Researcher: The target is the Na+-translocating membrane potential-generating system MpsC domain-containing protein from Pseudomonadota.

Target sequence: MAGFSSLGEFKQALTRDYNRINSSIFASGVVTLKIDVLEDRISMLAVHKRQPALQTLSRENTHIADLADLYLIKAFKKEMKQVLVDEYGLDVVAIFKDYDAAAQLSSTMVLLQKGV

Starting minibinder: MSSSSDAGKYQVIIDSLLRIKRKAEERLARVERSASYGSPAGLESAADLRDDIASGQRLIDAFREAQRAA

A model of the two together, with the target as the first chain:
């Protein structure tokens, strides 16, 4: 058995890994995390506050703040992909992630390869 | 460090960027030592890591400048 015995066990493990990676990269807490598992994708919707320096910088230098967001998101996707592939044994096609600062929402979508 | 200090909030993100850059540097060193480095996959991985390191450094410099000006 290369995976988890139940969906609940899978979601619990992924929640721990999401929180660990998010803290390491964004240095900001996750208020809530909802994980939905579909046949070929995993949706992770999180509420978290923007890191204070990024919040200040977005008001004064939007360009640098936007570049920082992209860089941190790329780092998150790399760490998450490594976990999903190496620890979960999943065949990951792509990870999409974006953050909406006004809504304080982050969306992460993992697209999985099926039966190829 | 004061919790309300502008310098302190910038240091938090600078520390994160330094960790990410250091991780990329370590991975690049492993890729460059690998027997498969010269393969298309190895060359692509190294190029991506070099881009990450350069981008990370530019952001670190920008946040340090913001910290100094605060």
């Amino acid at each position: 058995m290369a995976g988890f015995s139940s969906l609940g066990e899978f979601k619990q493990a992924l929640t721990r890994d999401y929180n660990r990676i998010n803290s390491s990269i964004f240095a900001s807490g996750v208020v809530t995390l909802k994980i939905d598992v579909l046949e070929d994708r995993i949706s992770m919707l999180a509420v978290h506050k923007r890191q204070p320096a990024l919040q200040t910088l977005s008001r004064e230098n939007t360009h640098i703040a936007d570049l920082a967001d992209l860089y941190l998101i790329k780092a998150f996707k790399k760490e998450m992909k490594q976990v999903l592939v190496d620890e979960y044994g999943l065949d990951v096609v792509a990870i999409f992630k974006d953050y909406d600062a006004a809504a304080q929402l982050s969306s992460t979508m993992v697209l999985l390869q099926k039966g190829v | 460090m004061s919790s309300s200090s502008d310098a302190g909030k910038y240091q938090v993100i600078i520390d994160s960027l330094l960790r990410i850059k250091r991780k990329a540097e370590e991975r690049l060193a492993r890729v460059e030592r690998s027997a498969s480095y010269g393969s298309p996959a190895g060359l692509e991985s190294a190029a991506d890591l070099r881009d990450d390191i350069a981008s990370g450094q530019r952001l670190i410099d920008a946040f340090r400048e913001a910290q100094r000006a605060a």

Modeller: All structures here, and all gains, losses and ties in binding, are computed rather than measured.

Researcher: The first candidate carries Lys21Glu in the binder's first helix, where the lysine only grazes target Tyr71. What happens?

Modeller: Computed binding is essentially unchanged, so the starting design remains the incumbent. Glu21 finds no lasting partner, and binder Lys23 loses its salt bridge to target Glu79. Position 21 seems peripheral enough to tolerate a charge reversal.

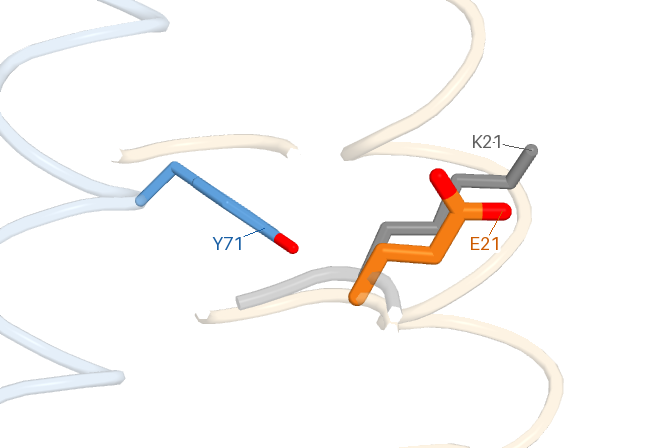
Lys21Glu beside target Tyr71, with the old side chain gray, the new one orange and the target's residues blue. Dashes in these pictures mark polar contacts in a single prediction; the text counts only contacts that most of the models share.

Researcher: In the second helix, binder Gly56 also brushes target Tyr71. What about Gly56Val?

Modeller: Predicted affinity decreases sharply, and glycine stays. The candidate cannot be placed reliably on the target. Having no side chain, glycine probably lets the helix lie close to Tyr71, where a branched valine would not fit.

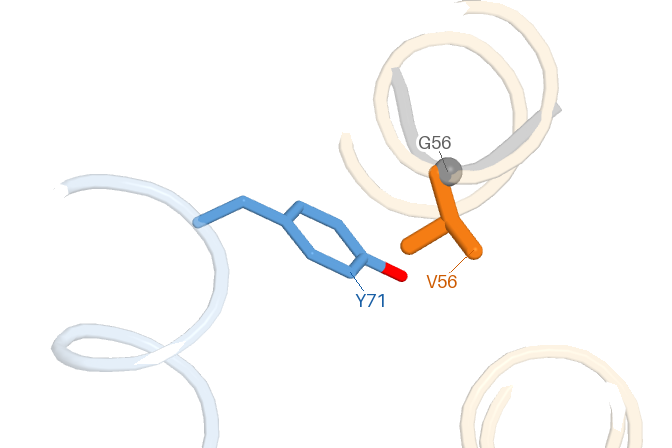
Gly56Val laid onto the earlier design's pose, next to target Tyr71.

Researcher: Binder Val12, in the first helix, lightly touches target Ala27 and Gln51. How does Val12Ile fare?

Modeller: The predicted effect is neutral, and the mutation is not kept. Isoleucine makes the same glancing contacts, so its extra carbon appears to add little.

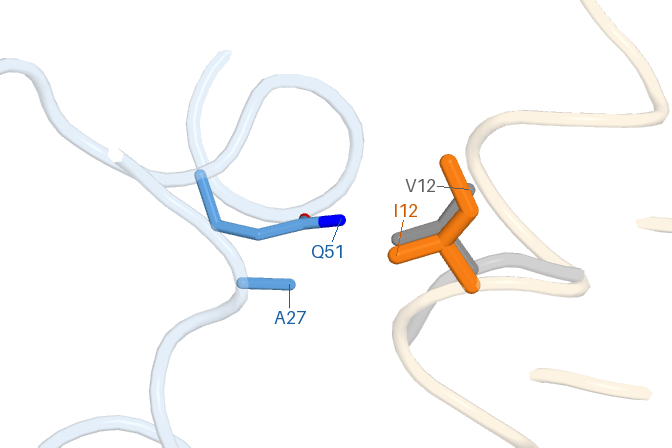
Val12Ile near target Ala27 and Gln51.

Researcher: Its neighbor Ile13 rests against target Gln51, Ala53 and Leu72. What does Ile13Trp do?

Modeller: That candidate is predicted to bind worse and is dropped. Tryptophan lies against target Ala68 and Leu72. Binder Phe63 gains target Ile64, but binder Lys9 loses its packing with target Pro52 and Ala53, and binder Tyr10 also leaves Ala53. The bulky ring may lever this end of the helix away.

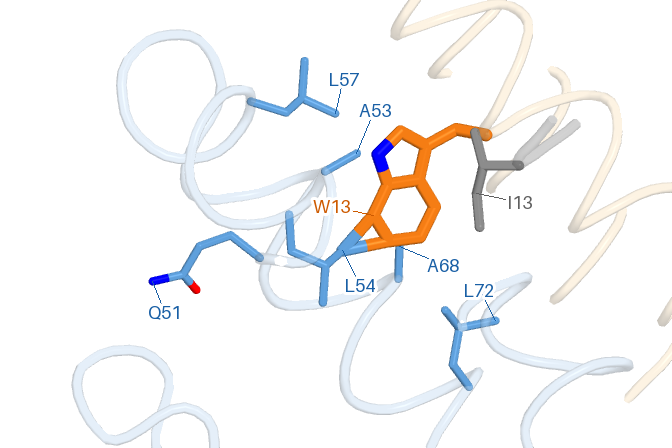
Ile13Trp among target Gln51, Ala53, Leu54, Leu57, Ala68 and Leu72.

Researcher: Asp48, in the binder's second helix, forms salt bridges with target Lys74 and Lys78. And Asp48Lys?

Modeller: Predicted affinity holds steady, and the incumbent stands. Lys48 has no persistent contact with the target. The lost bridges may matter little because binder Asp52 pairs with the same lysines.

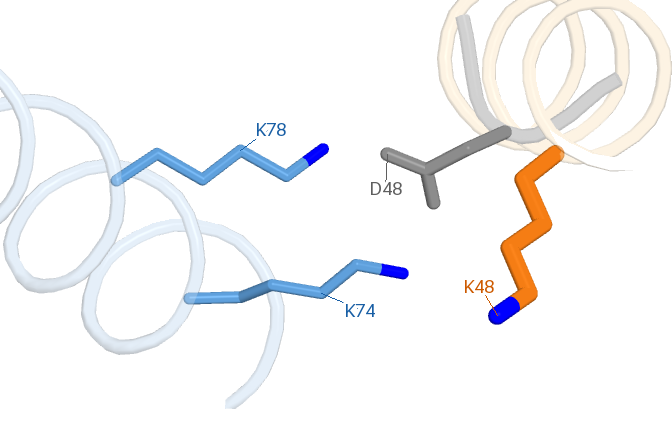
Asp48Lys with target Lys74 and Lys78.

Researcher: Further along that helix, Ser55 sits against target Tyr71. What comes of Ser55Phe?

Modeller: It is computed to be unfavorable, so serine stays. Phenylalanine reaches target Leu67 as well as Tyr71, but binder Leu59 loses Leu67, and binder Ser16 loses its hydrogen bond to the backbone of target Ser24. The ring seems to compete for surface the binder already covers.

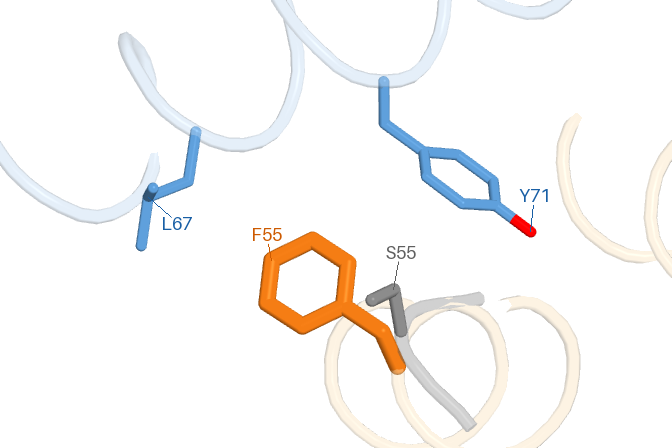
Ser55Phe beside target Leu67 and Tyr71.

Researcher: Back at binder Val12, on the fringe of target Ala27 and Gln51, what about Val12Trp?

Modeller: Computed binding stays level, and the incumbent is retained. Tryptophan nestles against target Phe26, Ala27, Ala53 and Leu54, while binder Tyr10 gains target Leu57 and binder Phe63 gains target Ile64. Binder Lys9 bridges to target Glu60, but gives up packing with Pro52 and Ala53 and its hydrogen bond to Thr56. The gains and losses plausibly cancel.

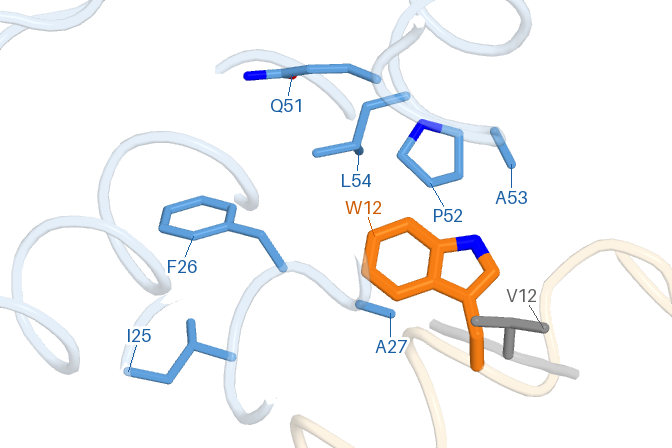
Val12Trp with target Ile25, Phe26, Ala27 and Gln51 through Leu54.

Researcher: The next candidate pairs Gly56Ala with Leu59Val in the second helix. The glycine skims target Tyr71, and the leucine covers target Leu67, Ala68 and Tyr71. What is the result?

Modeller: The predicted effect is strongly negative, and neither mutation is kept. No dependable binding arrangement emerges. Even a methyl group may crowd position 56, and valine may be too short to replace leucine, but their shares cannot be separated.

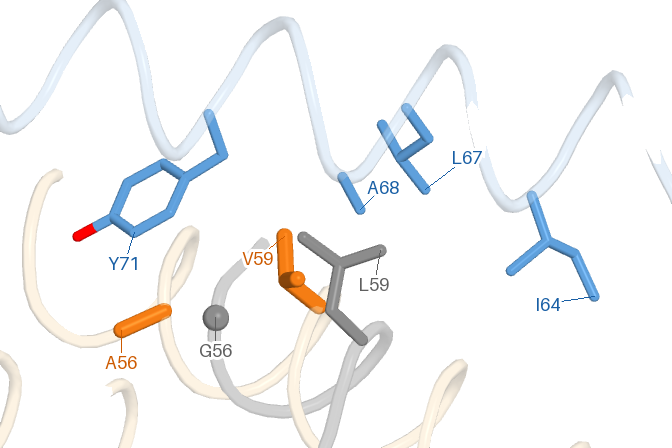
Leu59Val and Gly56Ala with target Ile64, Leu67, Ala68 and Tyr71.

Researcher: What about Val12Gln with Lys21Ser in the first helix? The valine grazes target Ala27 and Gln51, and the lysine grazes target Tyr71.

Modeller: Predicted affinity increases, and this candidate becomes the incumbent with both mutations. Gln12 and Ser21 make the same faint contacts as their predecessors, and binder Lys9 stops packing against target Thr56. The contacts do not explain the gain, and neither mutation can be credited alone.

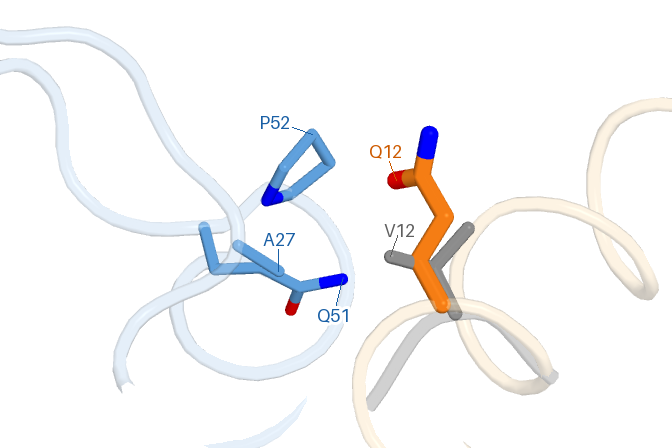
Val12Gln near target Ala27, Gln51 and Pro52.

Researcher: On that incumbent come Gln12His and Ile20Leu. Binder Gln12 brushes target Ala27 and Gln51, while Ile20, in the same helix, fits against target Ile25, Tyr71 and Ala75. How do they do?

Modeller: Computed binding goes down steeply, and the pair is discarded. His12 skims only Gln51, and Leu20 keeps Tyr71 and Ala75 but loses Ile25. Binder Lys9 also loses its backbone hydrogen bond to target Gln51 and its packing with Pro52 and Ala53. Leucine branches farther from the backbone than isoleucine and may fit less well, though histidine could contribute too.

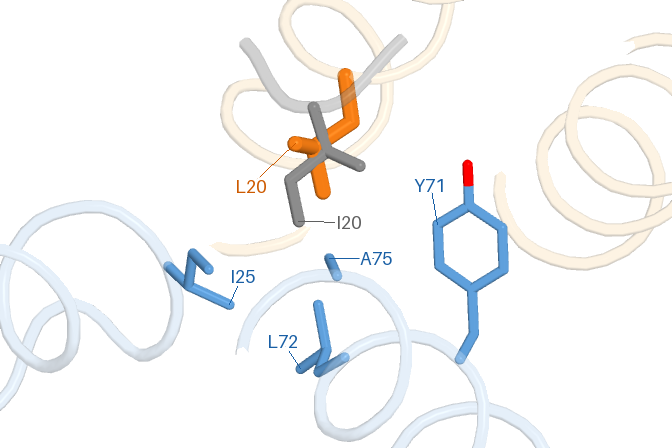
Ile20Leu among target Ile25, Tyr71, Leu72 and Ala75.

Researcher: Lys9, early in the binder's first helix, has that backbone bond to target Gln51, lies against Pro52 and Ala53, and hydrogen-bonds to Thr56. What does Lys9His change?

Modeller: The candidate is predicted to bind about as well, so lysine stays. Histidine keeps the Gln51 bond and the Pro52 contact. Binder Gln12 gains a hydrogen bond to target Gln51, binder Ile13 trades target Leu72 for Leu54, and binder Ile20 loses target Ile25. The lysine side chain itself appears replaceable.

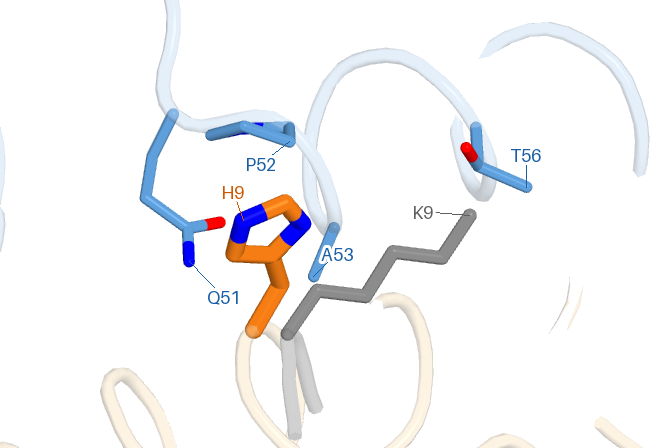
Lys9His with target Gln51, Pro52, Ala53 and Thr56.

Researcher: Leu17, also in the binder's first helix, leans on target Tyr71. What happens with Leu17Phe?

Modeller: Computed binding goes up, making this the new incumbent. Phenylalanine touches target Leu72 as well as Tyr71. Binder Tyr10 gains target Leu57 and binder Ala62 gains target Ile64, although binder Asp52 loses its backbone hydrogen bond to Tyr71. The broader aromatic side chain probably covers this hydrophobic patch more fully.

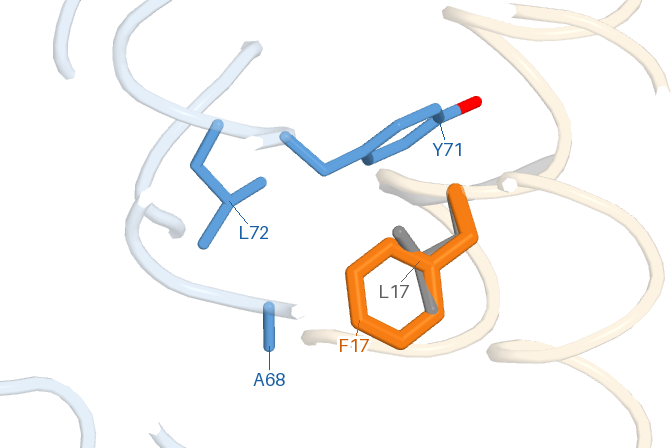
Leu17Phe beside target Ala68, Tyr71 and Leu72.

Researcher: Next are Gln12Val and Phe17Asn. The glutamine lightly touches target Ala27 and Gln51, and the phenylalanine spans target Tyr71 and Leu72. What is predicted?

Modeller: The pair is computed to be highly unfavorable and is set aside. Val12 makes the same light contacts, while Asn17 retains only Tyr71. Binder Arg19 loses packing and a hydrogen bond with target Ser24. A small polar amide likely suits this greasy patch poorly, though restoring valine may also undo some of the earlier gain.

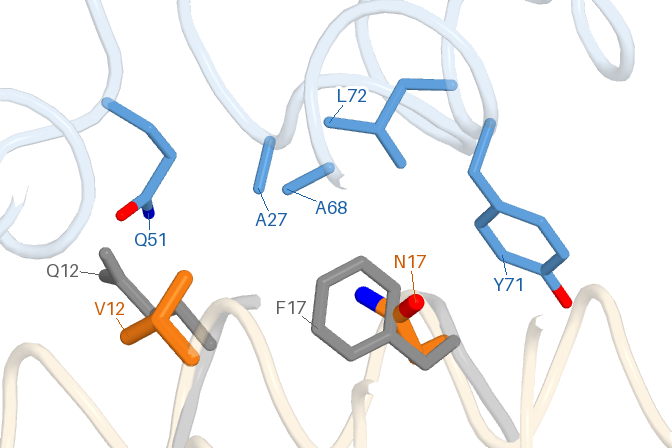
Phe17Asn and Gln12Val with target Ala27, Gln51, Ala68, Tyr71 and Leu72.

Researcher: What if Lys9His comes with Val31Leu? The lysine engages target Gln51, Pro52, Ala53 and Thr56, while Val31, far along the same binder helix, has no regular target partner.

Modeller: Predicted affinity hardly moves, and neither is adopted. His9 preserves the backbone bond to Gln51 and the packing with Pro52 and Ala53, and Leu31 stays out of the interface. Once more, the hydrogen bond to Thr56 looks dispensable.

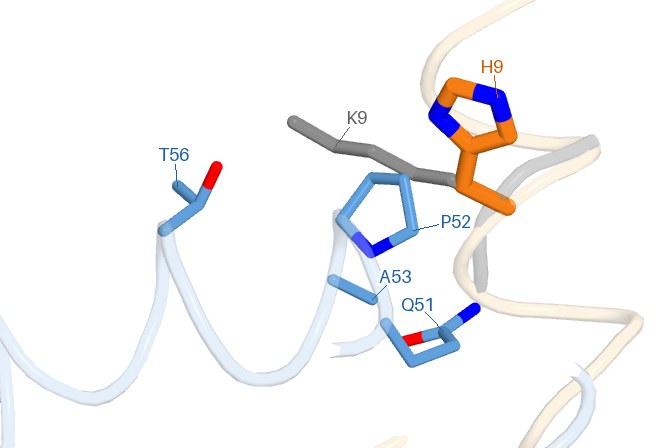
Lys9His beside target Gln51, Pro52, Ala53 and Thr56.

Researcher: And Lys9Val with Tyr10Asn? The lysine has those same partners, and the neighboring tyrosine rests on target Ala53 and Leu57.

Modeller: The predicted effect is negative, so the incumbent stands. Val9 keeps only Pro52, and Asn10 merely grazes Ala53. Binder Arg19 again loosens its hold on target Ser24. The smaller side chains probably leave this end of the site less well covered, but either could be responsible.

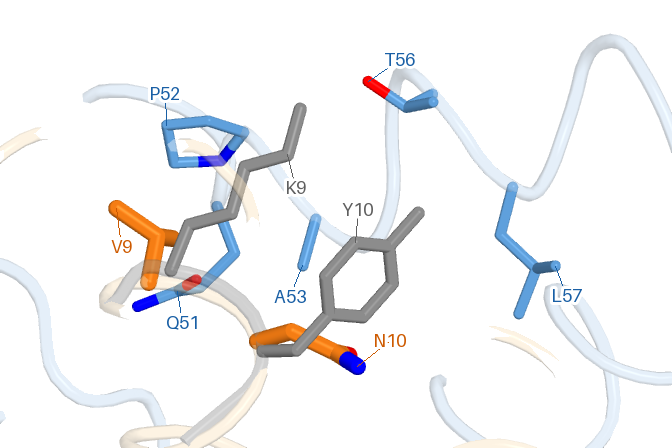
Lys9Val and Tyr10Asn with target Gln51, Pro52, Ala53, Thr56 and Leu57.

Researcher: Arg27, in the binder's first helix, makes a salt bridge with target Glu79 and a hydrogen bond to Gln82. Phe63, in its second, sits among target Leu54, Leu57, Ile64 and Ala68. How does Arg27Ser with Phe63Met fare?

Modeller: It is predicted to bind much worse and is rejected. Ser27 has no stable contact, and Met63 holds only Leu57. Binder Phe17 gains target Ala68, but hydrogen bonds disappear from binder Lys9 to target Gln51 and Thr56, and from binder Ser16 to target Ser24. Flexible methionine may fill the ring's space poorly, and serine cannot replace a long, charged side chain. Which matters more is unresolved.

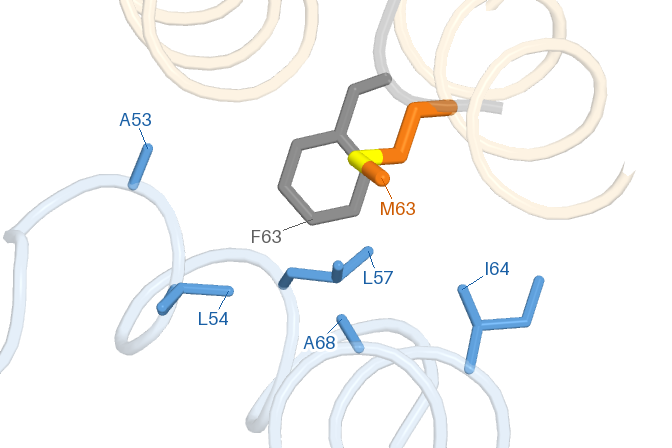
Phe63Met among target Ala53, Leu54, Leu57, Ile64 and Ala68.

Researcher: Late in the binder's second helix, Ala62 contacts target Ile64, and Ala66 contacts target Leu57. What do Ala62Ser and Ala66Leu give?

Modeller: Predicted affinity decreases, and the alanines stay. Ser62 scarcely reaches Ile64, and Leu66 meets target Asn61 and Ile64 instead of Leu57. Binder Ile13 swaps target Gln51 for Ala53, binder Phe17 gains target Ala68, and binder Lys9 loses its hydrogen bonds to target Gln51 and Thr56. Added polarity, added bulk or both may shift how the binder sits.

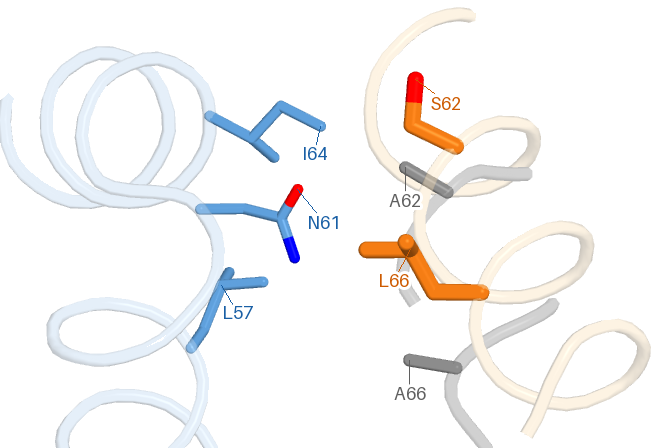
Ala66Leu and Ala62Ser with target Leu57, Asn61 and Ile64.

Researcher: In the same helix, Leu49 just reaches target Lys78, and Gly56 skims target Tyr71. What about Leu49Tyr with Gly56Asp?

Modeller: Computed binding goes down by a wide margin, and the pair is dropped. The modelled complex is too uncertain to read contacts from. Aspartate would put bulk and charge beside Tyr71, which fits the crowding suspected for the other Gly56 replacements, although a contribution from Leu49Tyr cannot be excluded.

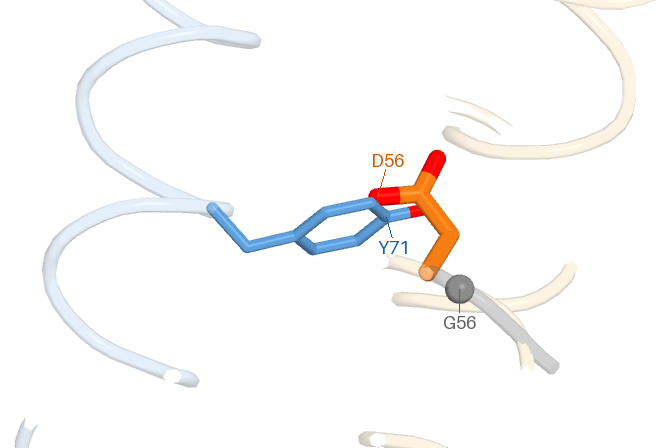
Gly56Asp laid onto the earlier design's pose, next to target Tyr71.

Researcher: Binder Ile20 lies against target Ile25, Tyr71 and Ala75. What does Ile20Met do?

Modeller: It is computed to be unfavorable, so isoleucine remains. Methionine keeps Ile25 and Tyr71 but exchanges Ala75 for target Leu72, and binder Arg19 loses packing and a hydrogen bond with target Ser24. Together with the leucine candidate, this suggests that position 20 depends on shape as well as hydrophobicity.

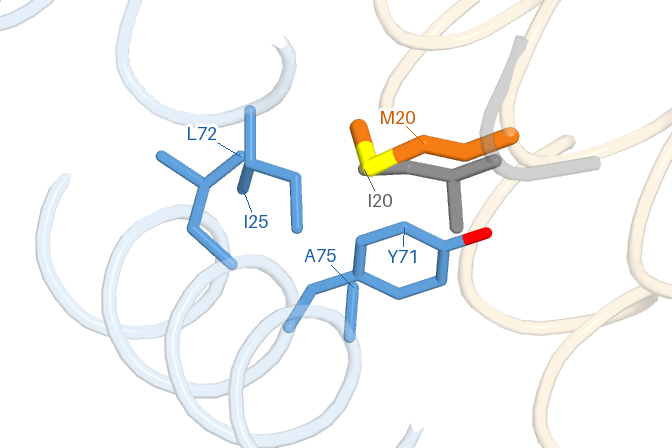
Ile20Met among target Ile25, Tyr71, Leu72 and Ala75.

Researcher: Which design is best overall?

Modeller: The incumbent carrying Val12Gln, Leu17Phe and Lys21Ser, which is predicted to bind far better than the start and has a confidently modelled interface.

Final sequence: MSSSSDAGKYQQIIDSFLRISRKAEERLARVERSASYGSPAGLESAADLRDDIASGQRLIDAFREAQRAA

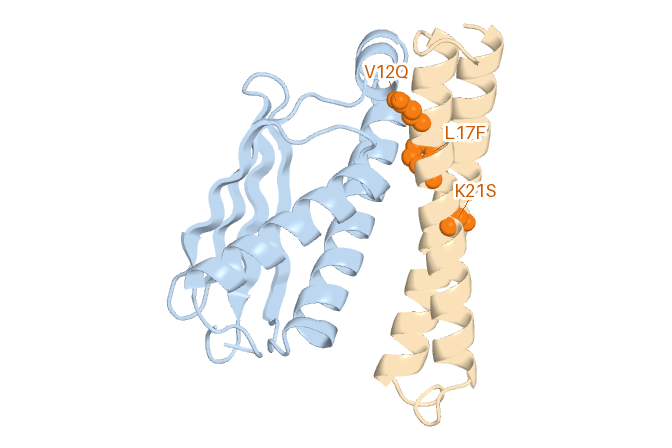
The whole final complex, with the target pale blue, the binder pale orange and the side chains that differ from the start as orange spheres.

Researcher: So what does this target want from a binder?

Modeller: The predictions favor two helices fitted closely over the hydrophobic surface around target Tyr71. On the binder's first helix, they favor aromatic phenylalanine at 17, against target Tyr71 and Leu72, flanked by compact, branched isoleucines at 13 and 20. On the second, they favor glycine at 56 and a small residue at 55. Binder Tyr10, Leu59, Ala62, Phe63 and Ala66 extend the packing across target Ala53, Leu54, Leu57, Ile64, Leu67 and Ala68, though the evidence for each comes from paired mutations.

Polar contacts border that core in the model. Binder position 9 makes a backbone hydrogen bond to target Gln51 with either lysine or histidine. Binder Ser16 and Arg19 hold the target backbone around Ser24, binder Arg27 meets target Glu79 and Gln82, and binder Asp52 pairs with target Lys74 and Lys78. Binder positions 12, 21 and 48 tolerate some change, with Gln12 and Ser21 favored as a pair for reasons the contacts leave unclear.

The predictions argue against adding a side chain at binder position 56, placing large rings at 13 or 55, reshaping Ile20 and, less certainly, putting small polar residues at 10 or 17. They favor added bulk where it extends the hydrophobic fit while leaving the surrounding contacts largely intact.